Interviewer: The surface this antibody Fv covers combines strand, helix and loop residues on a Nudix hydrolase domain-containing protein from the Microgenomates group.

The target sequence is: MNIVLMSGACVVKDNKTLLLQQAKTARHPGKWGPPGGRVKDGESMIDAALREVKEETNLDIKIRGLVQAGIKLHSNGKVSVITLFYSVPLKQNDLKIDKTELSDCKWVDKKQIDQDQFKLRDPLLKKILIKALTQKPAPIDSFEIYP

The starting Fv is: VH: QVQLPESGPRLVKPSETLSLTCSVSGESISSDDYYWTWIRQHPGKGLEWIGNIYYTGTTYYSPSLKTRLTISIDTSKNQFYLRLNSATAADTAVYYCARKGDRFPGKKNIQDGMDVWGQGTTVTVSS VL: DIVMTQSPLSLPVTPGEPASISCRSSQSDGLSRYYYTFDWYLQKPGQSPQLLIYLDYDRASGVPDRFSGSGSGTYFTLKISRVEAEDVGVYYCMQASESSNTFGQGTKVEIK

How do they meet?

Designer: Every structure and outcome here is a computed prediction, untested by experiment. Numbering is sequential along each chain; binder residues carry VH or VL, and the rest are the target's. CDR-H3 lies against D14, N15, R64, Y86 and the stretch around K136. CDR-L1 covers I46, D47, L50, K62, I63 and I140, while CDR-L2 reaches K62 and the segment from V88 to Q92. Each mutant is compared with the baseline, the best design so far.

Interviewer: After the VH R103W mutation, does predicted binding go down?

Designer: Yes, sharply. This CDR-H3 arginine has a backbone hydrogen bond with Y86. With tryptophan, the Fv has no reliable placement. The bulky ring may be hard to accommodate in the loop as it stands.

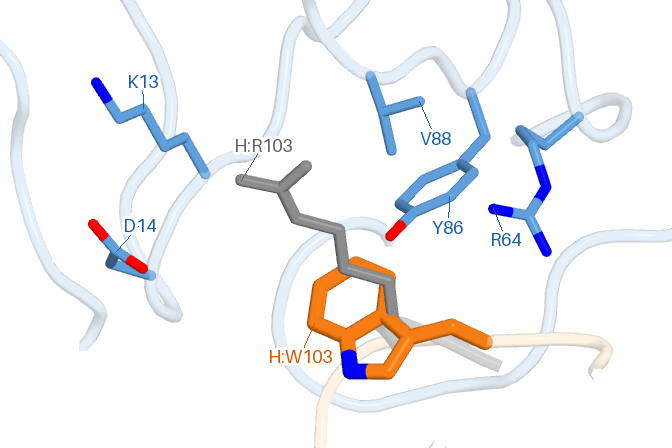
VH R103W near K13, D14, R64, Y86 and V88, with the old side chain gray, the new one orange and target residues blue. In every panel, a dashed line is a polar contact in that particular model; the discussion ignores those that don't recur across predictions.

Interviewer: I need a binder at least as good as the baseline. Does VL Y35E clear that bar?

Designer: No, it is predicted to fall far short. The CDR-L1 tyrosine rests against I63 and I140, and the mutant has no dependable pose. A charged glutamate probably makes a poor partner for two hydrophobic isoleucines.

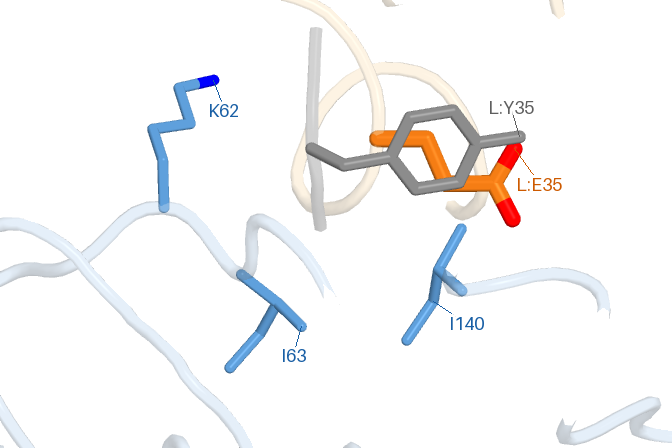
VL Y35E with target residues K62, I63 and I140.

Interviewer: How does VH R103Y bind compared with the baseline?

Designer: Much more weakly, in the prediction. The pose becomes too uncertain to say whether the bond with Y86 survives. As with tryptophan, a rigid ring seems a poor substitute for flexible, charged arginine in this starting sequence.

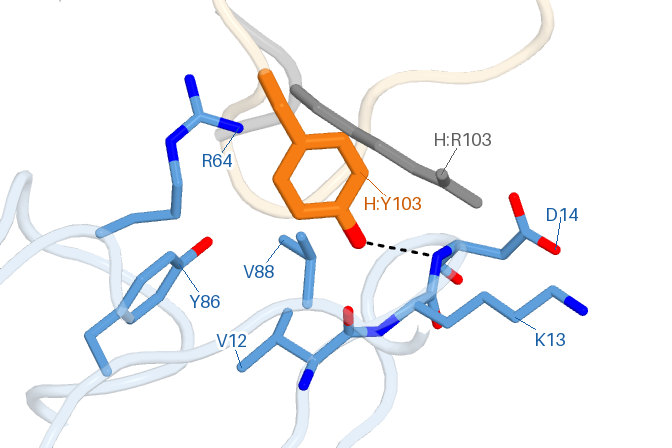
VH R103Y with target residues V12, K13, D14, R64, Y86 and V88.

Interviewer: Does VL L55A improve binding?

Designer: No, predicted binding is far worse. The CDR-L2 leucine sits against V88 and L90, and the alanine mutant finds no convincing fit. A methyl group is probably too small to cover that hydrophobic patch.

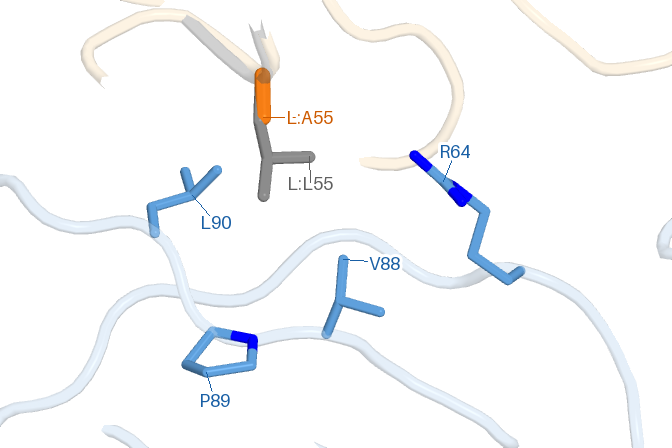
VL L55A laid onto the baseline pose, with target residues R64, V88, P89 and L90.

Interviewer: With VL Y34H, does binding drop?

Designer: No, it is predicted to stay about level, so the baseline stands. The CDR-L1 tyrosine touches I46 and L50 and hydrogen-bonds to D47. Histidine keeps only L50 among these, and VL R33 trades its D47 salt bridge for a backbone hydrogen bond with K62. Both versions keep a backbone-to-backbone bond with I63, which may explain why the smaller ring is tolerated.

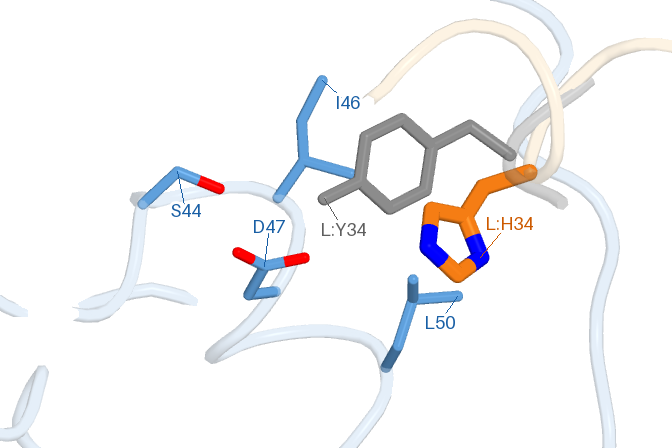
VL Y34H with target residues S44, I46, D47 and L50.

Interviewer: Is VL D58I at least as good as the baseline?

Designer: No, its predicted binding is far weaker. The CDR-L2 aspartate lies against K91 in a target loop, while isoleucine leaves the complex without a trustworthy pose. Removing a negative charge beside that lysine may contribute.

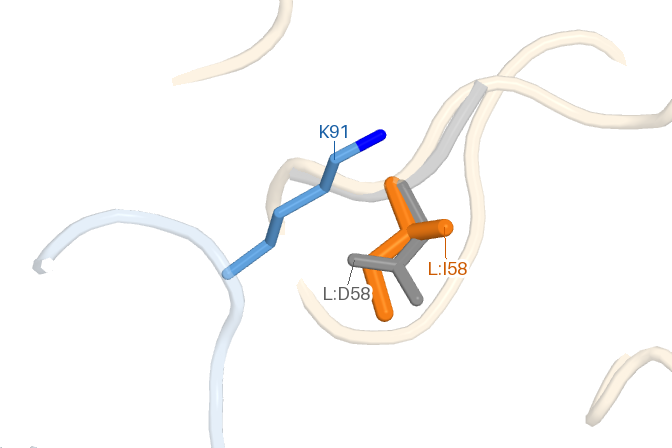
VL D58I laid onto the baseline pose, beside target K91.

Interviewer: Describe how VL D56I compares with the baseline.

Designer: It is expected to bind much more weakly. This CDR-L2 aspartate forms a salt bridge with K62, which isoleucine cannot do, and no reliable arrangement emerges. Losing the charge pair is a likely cause.

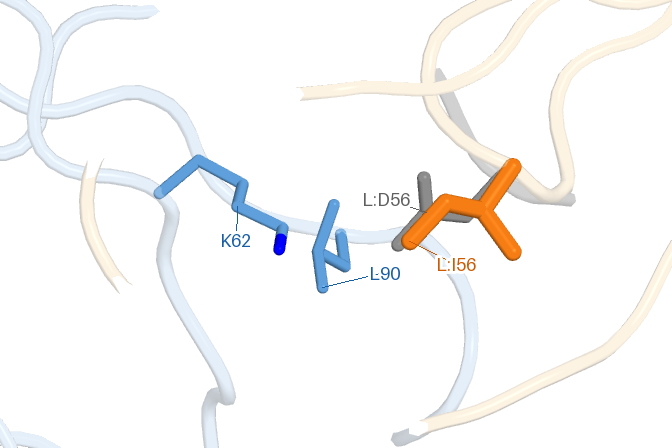
VL D56I with target residues K62 and L90.

Interviewer: Does VL Y57L help binding?

Designer: No, modelled binding is much worse. The CDR-L2 tyrosine leans on L90 and Q92 and hydrogen-bonds to Q92, whereas the mutant's placement is uncertain. Leucine lacks both the broad ring and the hydroxyl, and either loss could matter.

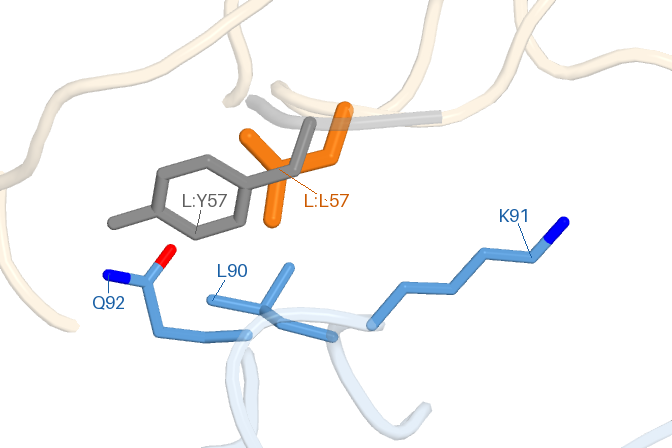
VL Y57L with target residues L90, K91 and Q92.

Interviewer: After VH Q111Y, does binding go down?

Designer: No, predicted binding goes up, and this mutant becomes the baseline. Neither residue makes a steady target contact from this CDR-H3 position. Elsewhere in the loop, VH P105 shifts from L133 to V88. Tyrosine may influence the loop's shape, but the contacts alone do not explain the gain.

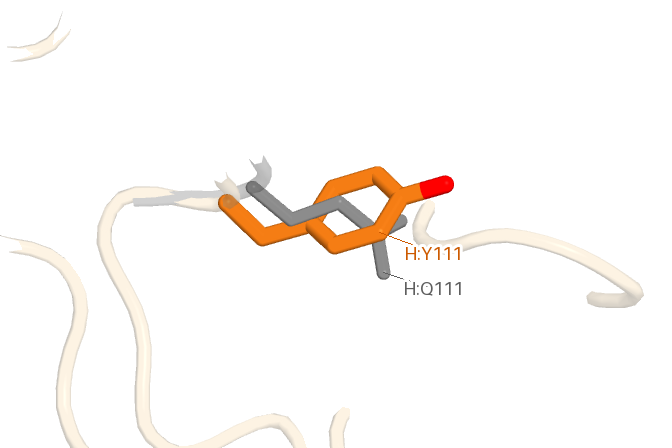
VH Q111Y, with no target residue close enough to be drawn.

Interviewer: Does VL D56E at least match that new baseline?

Designer: No, it falls far short in the prediction, although the K62 salt bridge survives. VL Y34 loses its packing against I63, VL T37 loses K62, and VH P105 returns from V88 to L133. A new hydrogen bond from VH Y54 to K136 and a salt bridge from VL D58 to K91 do not compensate. The extra methylene may shift the interface, suggesting that length matters here as well as charge.

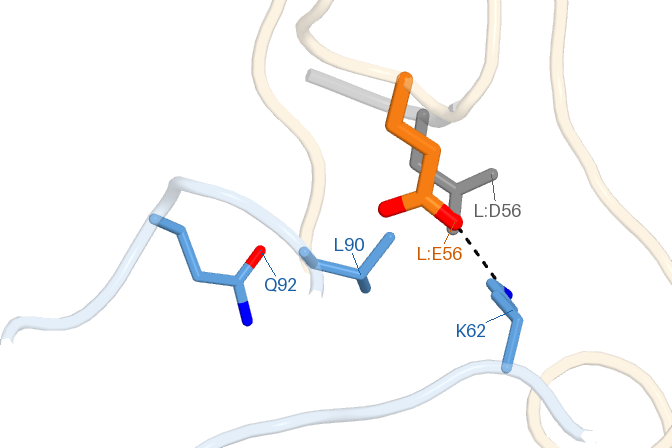
VL D56E with target residues K62, L90 and Q92.

Interviewer: How does VL D58E bind relative to the baseline?

Designer: More weakly, as modelled. Glutamate keeps the charge and lies against K91 just as aspartate does, so the contacts leave the decline unexplained. Negative charge alone is apparently not enough.

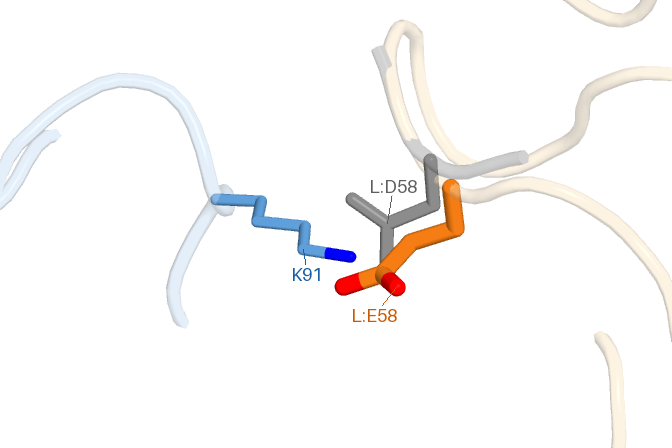
VL D58E beside target K91.

Interviewer: Does VH R103W improve binding on the baseline carrying VH Q111Y?

Designer: Yes, predicted binding improves, and the double mutant becomes the baseline. In this background the arginine rests against R64. Tryptophan keeps that contact and adds a backbone hydrogen bond with R64, while VH F104 gains R64 and gives up Q135. An aromatic ring plausibly suits the target's arginine better than another positive charge does. The same mutation fares very badly in the starting sequence, so its benefit depends on VH Q111Y, perhaps through loop shape.

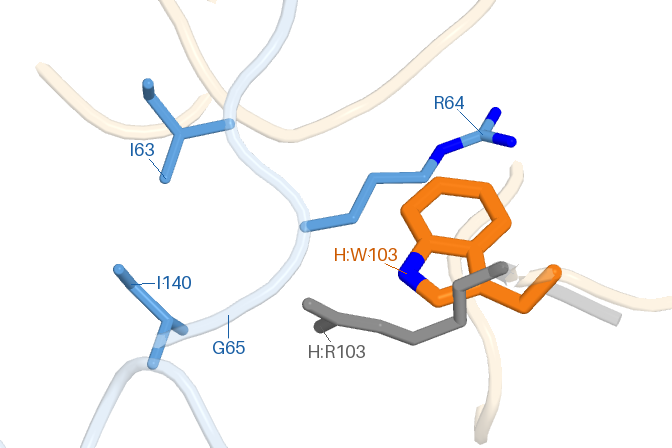
VH R103W with target residues I63, R64, G65 and I140.

Interviewer: Does binding fall with VH K107R?

Designer: No, it is expected to stay roughly level, and the baseline keeps lysine. Both side chains only graze D14 and N15 from CDR-H3, so exchanging one positive residue for another probably changes little.

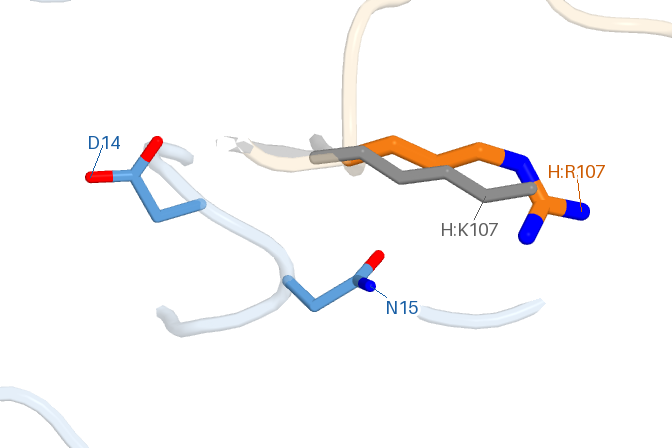
VH K107R with target residues D14 and N15.

Interviewer: Does VH P105L meet the bar set by the baseline?

Designer: Yes, it roughly matches it in the prediction, but is not carried forward. Proline touches V88, whereas leucine has no lasting contact. VH F104 gains a backbone hydrogen bond with Y86 as VH G106 loses one with N15, so the changes along CDR-H3 may cancel.

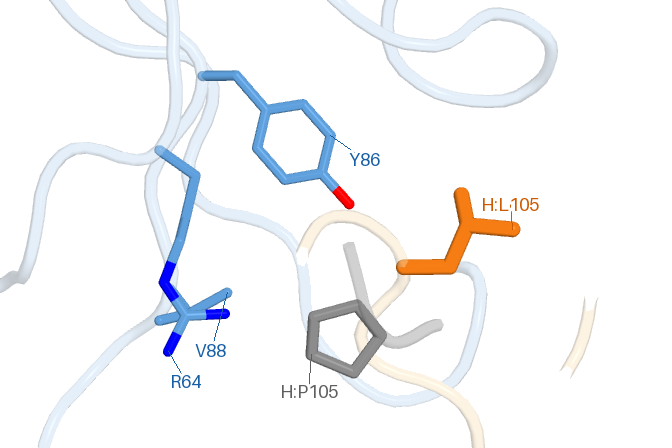
VH P105L with target residues R64, Y86 and V88.

Interviewer: Describe how VL D58Y binds compared with the baseline.

Designer: Far more weakly, by prediction. Aspartate's contact with K91 gives way to a complex with no dependable pose. Since isoleucine and glutamate also fare worse, this position seems to prefer a side chain that is both short and acidic.

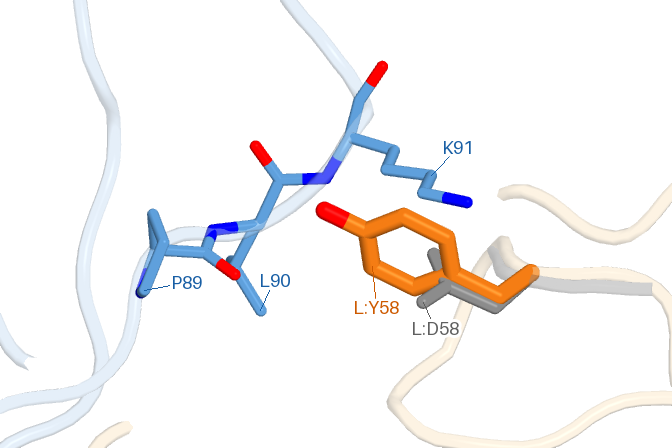
VL D58Y laid onto the baseline pose, with target residues P89, L90 and K91.

Interviewer: Which design is best overall?

Designer: The one combining VH Q111Y and VH R103W. It is predicted to bind far better than the starting Fv, with moderate confidence in the modelled interface.

Its sequence is: VH: QVQLPESGPRLVKPSETLSLTCSVSGESISSDDYYWTWIRQHPGKGLEWIGNIYYTGTTYYSPSLKTRLTISIDTSKNQFYLRLNSATAADTAVYYCARKGDWFPGKKNIYDGMDVWGQGTTVTVSS VL: DIVMTQSPLSLPVTPGEPASISCRSSQSDGLSRYYYTFDWYLQKPGQSPQLLIYLDYDRASGVPDRFSGSGSGTYFTLKISRVEAEDVGVYYCMQASESSNTFGQGTKVEIK

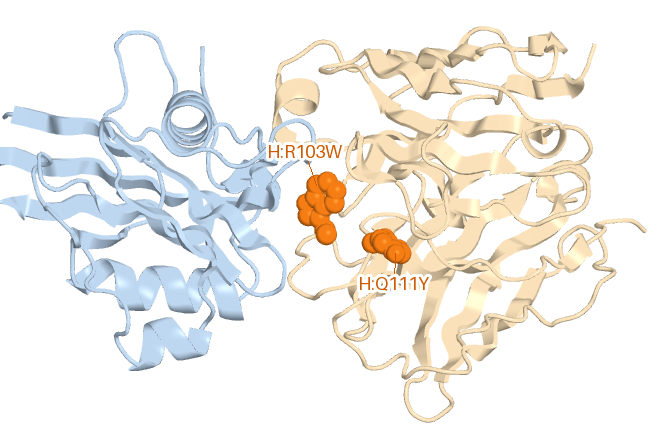
The whole final complex, with the target pale blue, the binder pale orange and the side chains from VH R103W and VH Q111Y as orange spheres.

Interviewer: What does this target want from a binder?

Designer: The predictions favor substantial side chains over its hydrophobic patches: VL Y35 against I140, VL L55 against L90, and VL Y57 across L90 and Q92. They also favor short acids beside its lysines, with VL D56 at K62 and VL D58 at K91.

In CDR-H3, they favor tryptophan at VH 103 against R64, provided tyrosine occupies VH 111. VH F104 spans R64, Y86, K136 and P137, and salt bridges join VH D112 to R64, VL R33 to D47 and VL E98 to K136, though no mutant tests those four positions directly. There is some latitude for VL Y34H, VH P105L or VH K107R.

The predictions argue against putting an acid at VL 35, shrinking VL L55 to alanine, swapping the VL Y57 ring for leucine, lengthening or neutralizing either CDR-L2 aspartate, and placing an aromatic ring at VH 103 while VH 111 is still glutamine.